# Shaping a nanobody against a phage tail assembly protein

The target is a small phage tail assembly protein, or possibly one domain of it. Its binding site is mostly helical, mixes acidic and hydrophobic side chains, and extends into the C-terminal loop.

Target sequence: MESLLDSMTITLSRPFIIKGESCDTITIREPKLRDRIMFSNDKSGLEERTATMLARLANLEREDLYALPACDYDQIEAAFNELVKHPKDRHQI

Starting nanobody: QVQLQESGGGLVQPGGSLRLSCAASGSISSYRTMGWYRQPPGKQREWVATITSYGRTYYADSVKGRFAISRDNAKNTVYLQMNDLKPEDTAVYYCNAGMFFDNSWGQGTQVTVSS

Co-folded model of the target and the binder:
Amino acid sequence: MESLLDSMTITLSRPFIIKGESCDTITIREPKLRDRIMFSNDKSGLEERTATMLARLANLEREDLYALPACDYDQIEAAFNELVKHPKDRHQI
Amino acid sequence: QVQLQESGGGLVQPGGSLRLSCAASGSISSYRTMGWYRQPPGKQREWVATITSYGRTYYADSVKGRFAISRDNAKNTVYLQMNDLKPEDTAVYYCNAGMFFDNSWGQGTQVTVSS
């Protein structure tokens, strides 16, 4: 009965075309040690390397995230923050 | 590195209101998200509300319309305004601050809703 959130799907404020397909949602996977290491080694500005990391977790290009409305991007970042918590503290937002 | 301290809990009758505060020892403007969680007696800790660095708010369905999260960056404080309280809201309330791969928890403040 217990549910482990090892990914999180967010509903976009409106359908968005990504790689030629209409998408209503974006799913990000939980970050792993490799993601932390890659983020630490990225010397880009904070917002750029954040977008790079979130795109990787979503299996998207950074440019796909750049095209999202800010409210949808902000929700993706909030979902990421849940996924870095201990699994028992995670919740779908 | 940021230390969080909750306050404002207490005993209140059903239908009443409380405002919780979460004071941070450092600047909260550097954190990407802050939020409130609660642990009811004998249950797992559950999410209540989140506020992002840009001020967007998200709420658990069970509290939407009754609770409001806010932040005051100048005071390094996050608030949870709780209205129309119900016995089911009885819990220890915890503040959380998130910064990428790090997050910090406060020690909690007890809220008891009892007639």
């Amino acid at each position: 009965m217990e549910s482990l959130l090892d990914s999180m799907t967010i509903t976009l404020s409106r359908p968005f075309i990504i790689k030629g397909e209409s998408c209503d949602t974006i799913t990000i996977r939980e970050p792993k040690l490799r993601d932390r290491i890659m983020f630490s080694n990225d010397k880009s500005g904070l917002e750029e390397r954040t977008a790079t990391m979130l795109a990787r977790l979503a299996n998207l290009e950074r440019e796909d995230l750049y095209a999202l409305p800010a409210c949808d991007y902000d929700q993706i970042e909030a979902a990421f923050n849940e996924l870095v918590k201990h699994p028992k503290d995670r919740h779908q937002i | 590195q940021v230390q969080l301290q909750e306050s404002g809990g207490g005993l209140v009758q059903p239908g009443g209101s409380l405002r919780l505060s979460c004071a941070a020892s450092g600047s909260i403007s550097s954190y990407r998200t802050m939020g409130w969680y609660r642990q009811p007696p004998g249950k797992q800790r559950e999410w209540v509300a989140t506020i992002t660095s840009y001020g967007r708010t998200y709420y658990a369905d069970s509290v939407k319309g009754r609770f409001a999260i806010s932040r005051d960056n100048a005071k390094n404080t996050v608030y949870l305004q709780m209205n129309d309280l119900k016995p089911e809201d009885t819990a220890v309330y915890y503040c959380n601050a998130g910064m990428f791969f790090d997050n910090s928890w406060g020690q909690g403040t007890q809220v008891t809703v009892s007639s």

Residues are numbered sequentially along each chain, without an antibody numbering scheme. All structures and effects described here come from computer prediction rather than experiment.

The nanobody begins with its first two binding loops, CDR1 and CDR2, against a stretch of target helix that includes D74, E77 and N81. CDR3 meets a hydrophobic patch around target F39, and the framework lies along the C-terminal loop. Each round applies replacements to the best design so far, called the baseline.

## Round 1

R32D+N103D, in CDR1 and CDR3, makes computed binding go down sharply. Binder R32 forms salt bridges with target E47 and E77, whereas N103 only grazes target V84 and K85. The variant has no reliable pose to inspect, but an aspartate facing two glutamates would plausibly turn attraction into repulsion.

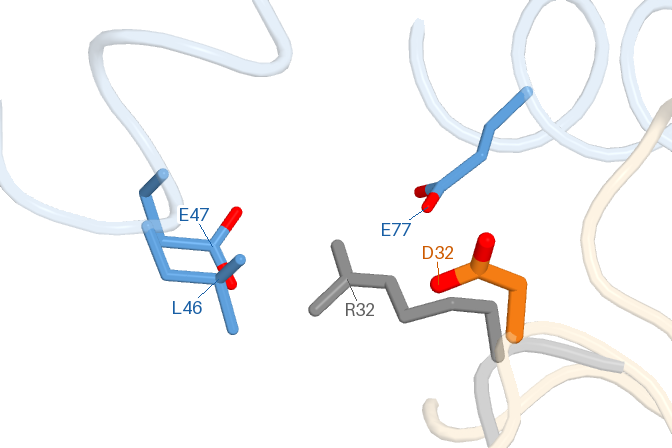
R32D near target L46, E47 and E77, with the variant laid onto the baseline pose; old side chains are gray, new ones orange and target residues blue. Throughout, dashed lines are the polar contacts of just the one model drawn; some don't hold up in repeat predictions, and the text doesn't count them.

## Round 2

M34F+Y54F is predicted to improve binding and becomes the baseline. Position 34 makes no steady target contact with either side chain, so any effect there is probably indirect. In CDR2, the ring at 54 loses its hydroxyl, stays against target D74 and now also reaches E47. Phenylalanine may be easier to bury here, although the two replacements cannot be separated.

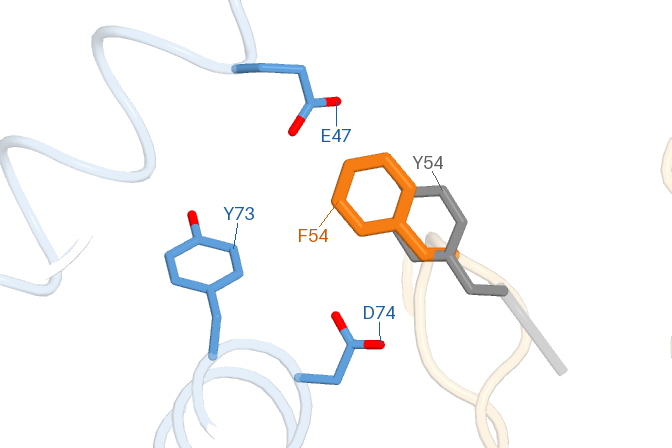
Y54F with target E47, Y73 and D74.

## Round 3

With T33Y+S53R, in CDR1 and CDR2, predicted affinity falls, and the baseline stays. Binder Y33 retains threonine's packing against target N81 and adds a hydrogen bond to E82. R53 trades serine's hydrogen bonds to target E77 for salt bridges with E47 and E77. Both look favorable locally, but binder R56 loses its salt bridge to target D74 and F54 leaves E47, which may outweigh the gains.

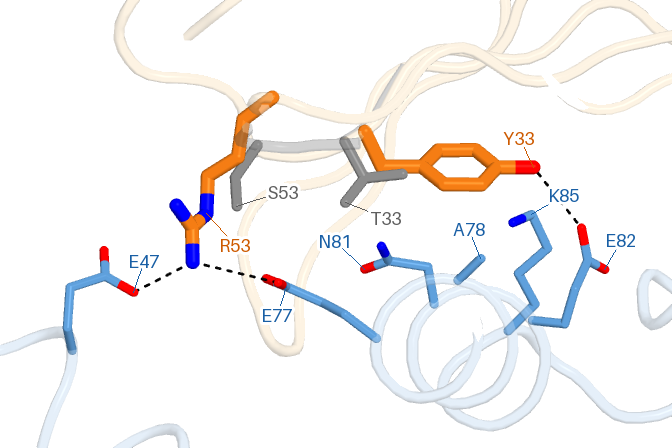
T33Y+S53R with target E47, E77, N81 and E82.

## Round 4

The modelled interaction gets weaker with F100G+N103Q, both in CDR3. Binder F100 rests against target F39, L46 and T50, and glycine leaves that surface largely uncovered. Q103 gains hydrogen bonds to target N81 and K85, but these apparently cannot repay the loss of a buried aromatic ring.

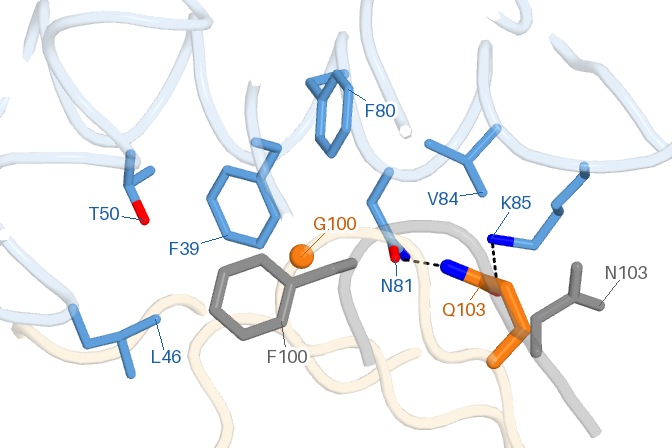
F100G+N103Q with target F39, L46, T50, N81 and K85.

## Round 5

T33Y+G98L ranks better and is carried forward. In CDR3, G98 only brushes target N81, while leucine lies against N81, V84 and K85. Binder Y33 covers target A78, N81 and E82 and hydrogen-bonds to E82. The pose shifts, with framework Y37 moving from target E82 to D89 and binder T50 gaining a hydrogen bond to target H91.

The larger side chains probably fill unused space along the helix. Since T33Y also appears in round 3, its value may depend on the accompanying replacement.

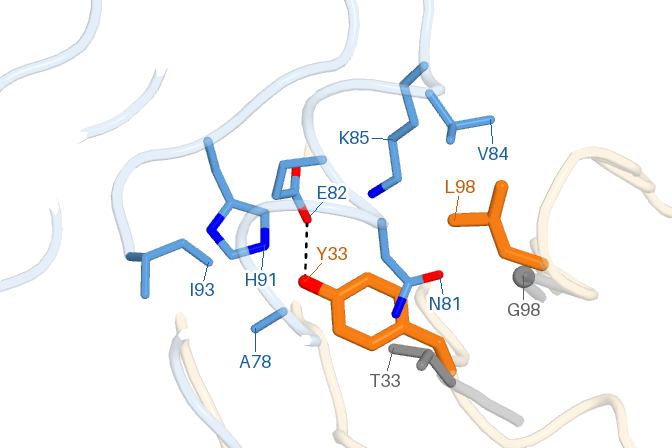
T33Y+G98L with target A78, N81, E82, V84 and K85.

## Round 6

S53R+F54L, both in CDR2, leaves predicted affinity about the same and is not adopted. R53 turns a hydrogen bond with target E77 into a salt bridge. Leucine keeps the packing against target A70 and D74 and adds a backbone hydrogen bond to D74, but loses Y73. Binder D102 also loses its salt bridge to target R36, so gains and losses may cancel.

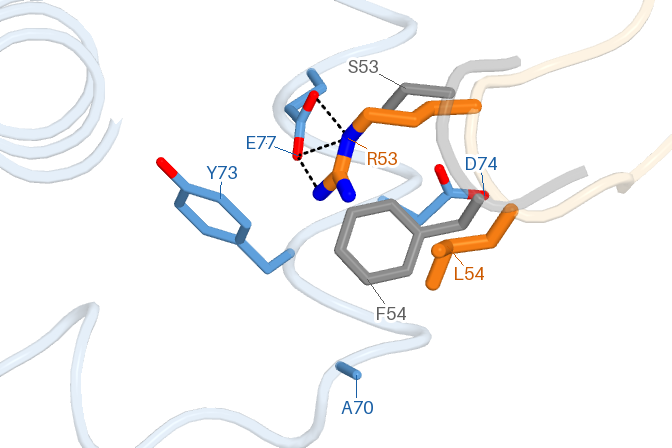
S53R+F54L with target A70, Y73, D74 and E77.

## Round 7

Y33K+F54Y is predicted to impair binding severely, and no dependable pose emerges. Lysine might seem suited to target E82, but its flexible chain lacks the flat face that binder Y33 presents to A78 and N81. The hydroxyl restored at binder position 54, beside target Y73 and D74, may add to the cost.

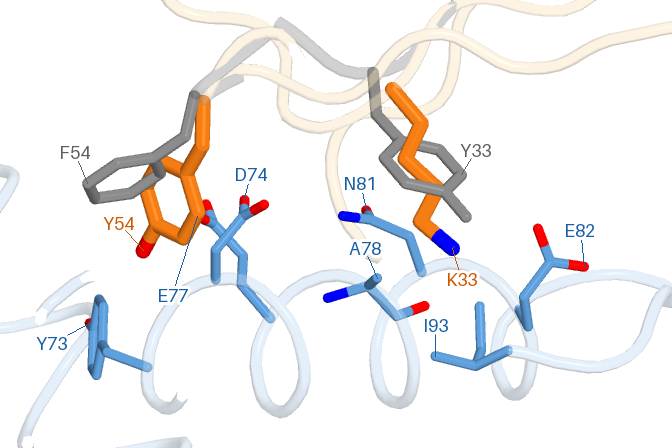
Y33K+F54Y near target Y73, D74, N81 and E82, with the variant laid onto the baseline pose.

## Round 8

Predicted affinity falls steeply with F54W+Y58E in CDR2. Tryptophan scarcely reaches target D74 and E77, suggesting that it cannot settle where phenylalanine does. Binder Y58 packs against target H91 and I93, but glutamate finds no steady partner and brings more negative charge toward an acidic site. Binder Y33 also loses its hold on target E82.

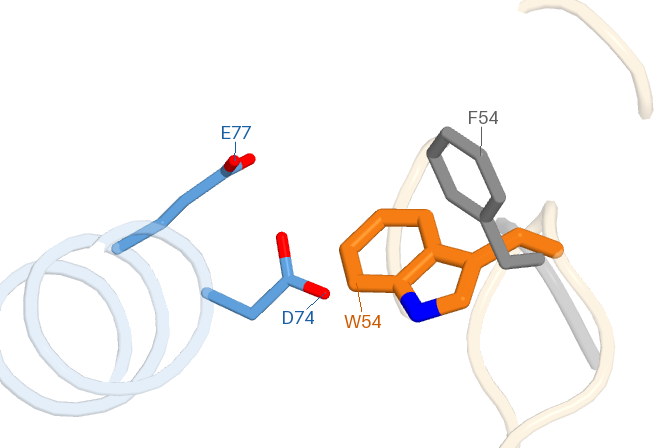
F54W with target D74 and E77, the baseline binder laid onto the new pose.

## Round 9

Y33S+S53H makes the modelled interaction weaker. Serine at 33 retains only target N81, giving up A78 and E82. Histidine at 53 loses the hydrogen bond to target E77 and only skims E47. One side chain seems too short to cover the helix, and the other poorly shaped to reach the acids.

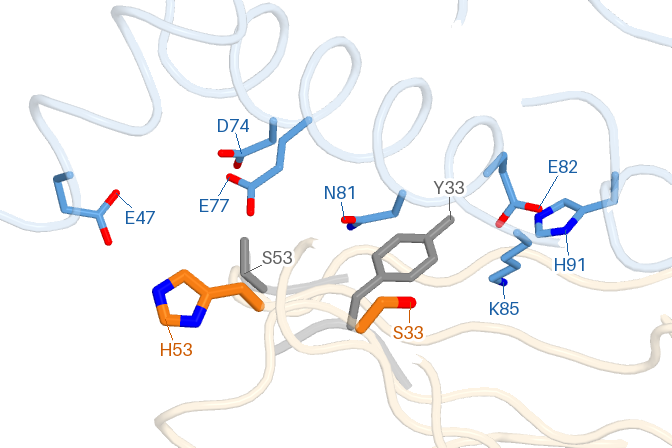
Y33S+S53H with target E47, E77, N81 and E82.

## Round 10

Y33V+F101I ranks far worse and yields no trustworthy pose. In the baseline, F101 of CDR3 nestles among target P31, D35, R36, F39, M53 and F80, while Y33 covers the helix around N81. Both new residues are hydrophobic, but smaller and branched, so the likely problem is lost shape complementarity at one or both sites.

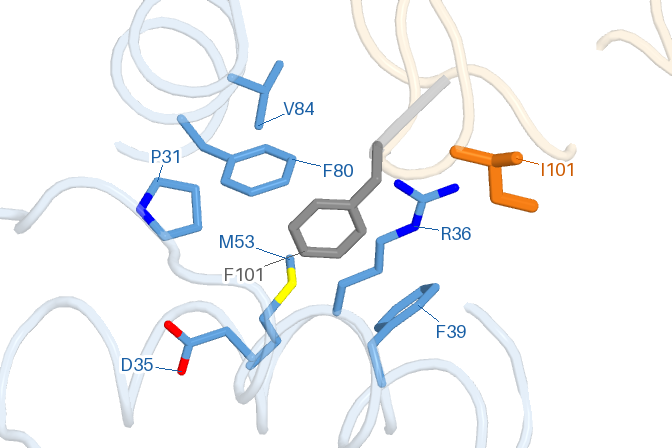
F101I with target P31, R36, F39, M53 and F80.

## Round 11

Computed binding goes down a long way with R32T+Y33W in CDR1. Threonine has no steady contact in place of arginine's salt bridge to target E47. Tryptophan still covers target A78 and N81 but hydrogen-bonds to E77 instead of E82. Binder T50 and T52 lose their hydrogen bonds to target H91 and D74, suggesting that the disturbance spreads into CDR2.

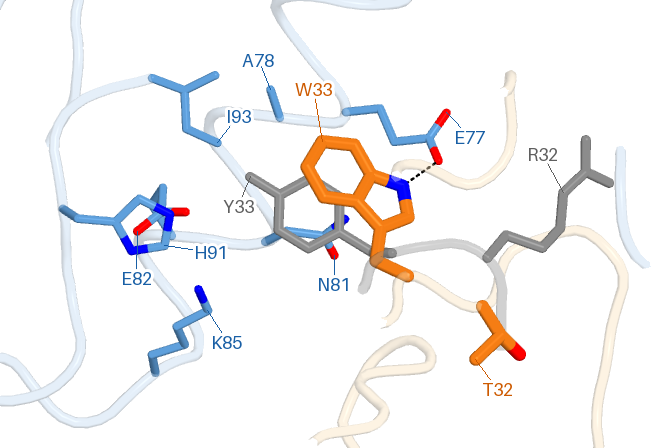
R32T+Y33W with target E77, A78, N81 and E82.

## Round 12

Under Y33K+Y58K, the modelled interaction gets much weaker, and the binder cannot be placed with confidence. The replacements remove the rings that lie against target A78, N81 and E82 and against H91 and I93. Positive charge alone appears to be a poor substitute for this packing, even on an acidic target.

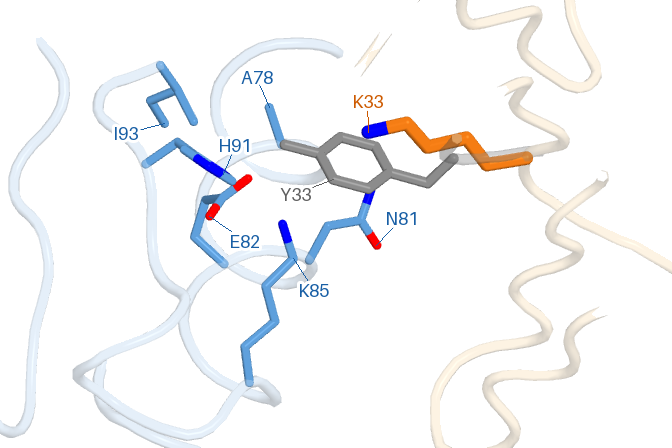
Y33K with target A78, N81 and E82.

## Round 13

S30R+Y33W+S53H brings a large fall in predicted affinity. Position 30, in CDR1, has no steady contact before or after. W33 packs against target A78, N81 and I93 but loses E82, and H53 fails to keep serine's hydrogen bond to target E77. As in round 11, binder T50 and T52 lose their hydrogen bonds, hinting that tryptophan's bulk unsettles the fit.

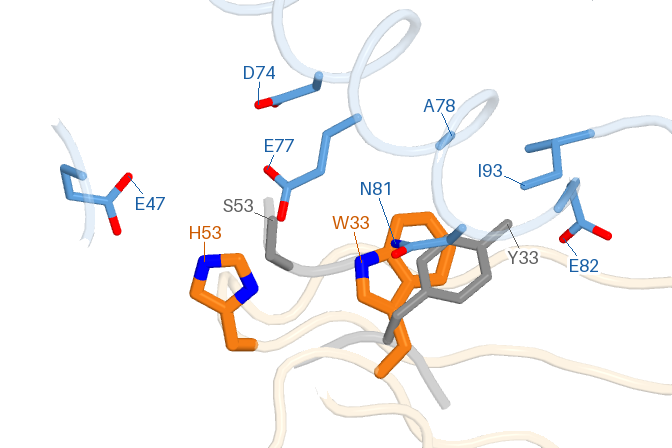
Y33W+S53H with target E77, A78, N81, E82 and I93.

## Round 14

F54Y+Y58R in CDR2 ranks far worse than the baseline. Y54 keeps target D74 but loses A70 and Y73. R58 hydrogen-bonds to the backbone of target I93 but gives up tyrosine's packing against H91 and I93. Both positions become more polar and lose packing, which probably accounts for the decline.

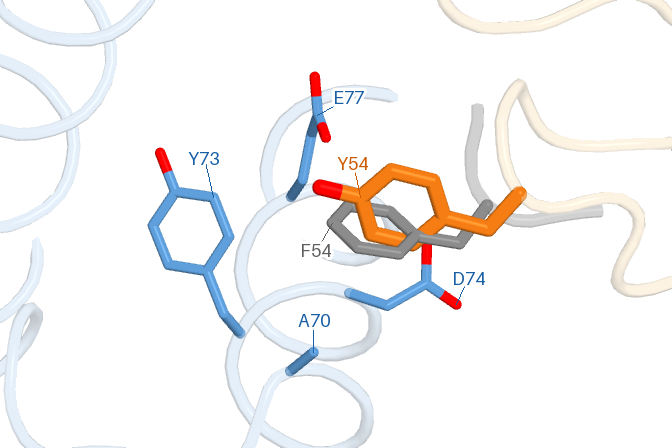
F54Y with target A70, Y73 and D74.

## Round 15

With S53R+Y58M+M99Y, computed binding goes up, and the variant becomes the baseline. R53 bridges target E47 and E77, and this time binder R56 gains a salt bridge to target D74. Methionine at 58 preserves the packing against target H91 and I93, so a ring seems unnecessary there. In CDR3, Y99 just reaches target L46, where methionine had no steady contact.

Better charge pairing with packing preserved is a plausible explanation, but no single replacement can claim the gain.

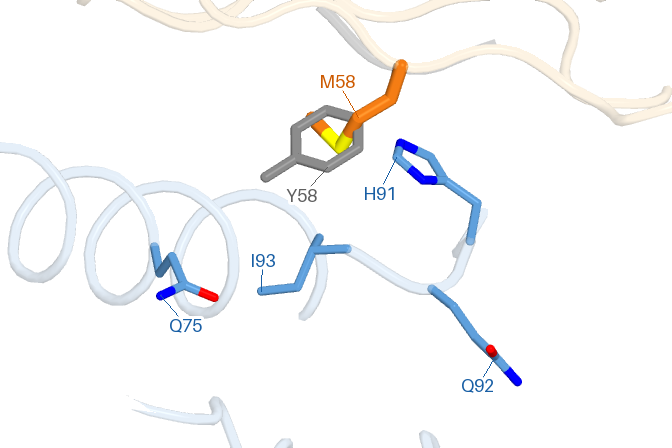
Y58M with target H91 and I93.

## Round 16

R32P+N96G is predicted to impair binding greatly and leaves no credible pose. Proline removes the salt bridges from binder R32 to target E47 and E77 and constrains the CDR1 backbone. N96 makes only glancing contact with target K85, although glycine could loosen the base of CDR3. Loss of the arginine is the feature shared with rounds 1 and 11.

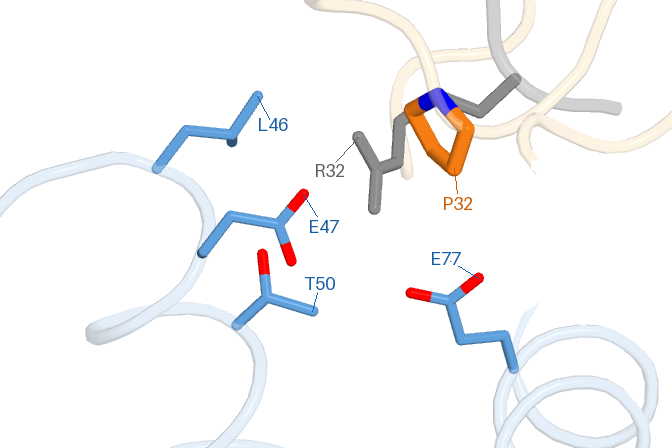
R32P with target L46, E47, T50 and E77.

## Round 17

T50F+R53H, both in CDR2, sends computed binding sharply down. Phenylalanine still packs against target H91 but cannot make threonine's hydrogen bond. Histidine, usually uncharged, loses the salt bridges to target E47 and E77. Binder Y33 also comes away from target A78 and E82, perhaps crowded by the new ring at 50.

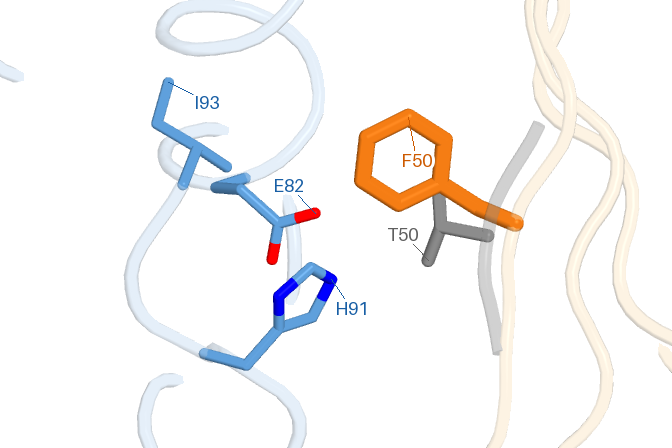
T50F with target E82, H91 and I93.

## Round 18

Predicted affinity falls when Y33T+F54Y restores two starting residues. T33 hydrogen-bonds to target N81 but gives up A78 and E82, and Y54 loses target Y73. Binder T52 and R56 also lose their bonds to target D74. The result fits the idea that Y33 and F54 help seat the binder along this helix.

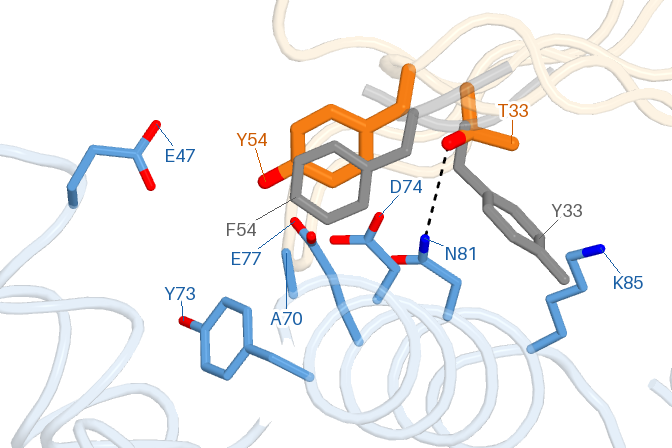
Y33T+F54Y with target Y73, D74 and N81.

## Round 19

Y33M+R56S ranks worse, leaving the baseline unchanged. Methionine packs against target E77 and A78 but loses N81 and E82. In CDR2, serine offers target D74 a hydrogen bond in place of a salt bridge. The pose shifts and framework Y37 returns from target D89 to E82, consistent with Y33 helping to maintain the pose adopted in round 5.

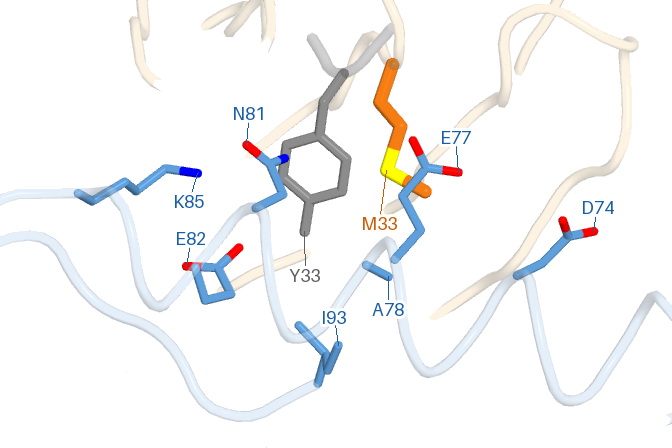
Y33M with target E77, A78, N81 and E82.

## What the target wants from a binder

The best design is that of round 15, carrying T33Y+M34F+S53R+Y54F+Y58M+G98L+M99Y. It ranks far better than the starting nanobody, and its predicted interface is confident.

Final nanobody: QVQLQESGGGLVQPGGSLRLSCAASGSISSYRYFGWYRQPPGKQREWVATITRFGRTMYADSVKGRFAISRDNAKNTVYLQMNDLKPEDTAVYYCNALYFFDNSWGQGTQVTVSS

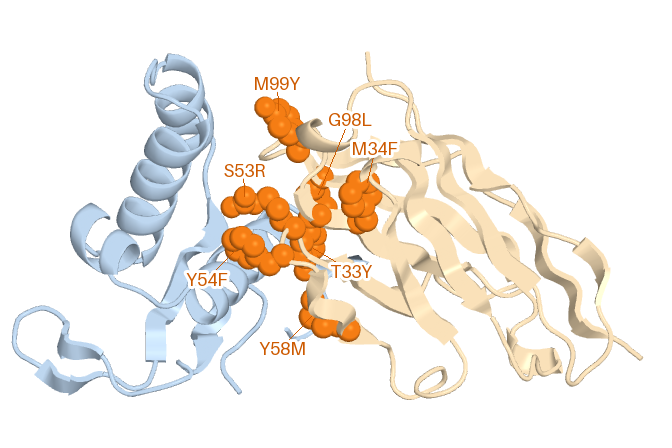
The final complex, with the target pale blue, the binder pale orange and side chains that differ from the start shown as orange spheres.

Because every round combines replacements, preferences at single positions remain inferences. The predictions favor arginine where it can pair with a specific acid: binder R32 and R53 with target E47 and E77, and binder R56 with target D74. Position 32 is the most consistent case, while the value of R53 depends on context.

They also favor well-fitted rings. Binder F100 and F101 cover the hydrophobic patch around target F39, and Y33 combines packing along the helix with a hydrogen bond to target E82. Beside it, binder L98 fills the space at target N81, V84 and K85. Position 54 suits a moderately sized nonpolar side chain against target D74, either phenylalanine or possibly leucine.

At the C-terminal loop, the models favor methionine or tyrosine at binder 58 against target H91 and I93, and a small hydrogen-bonding residue at binder 50. Framework Y37, R45, W47 and W105, never varied here, complete the contacts around target D89 and H91.

The predictions argue against removing R32, shrinking F100 or F101, or replacing Y33 once L98 is present. They also disfavor histidine at 53, tyrosine or tryptophan at 54, a bulky ring at 50 and charge at 58.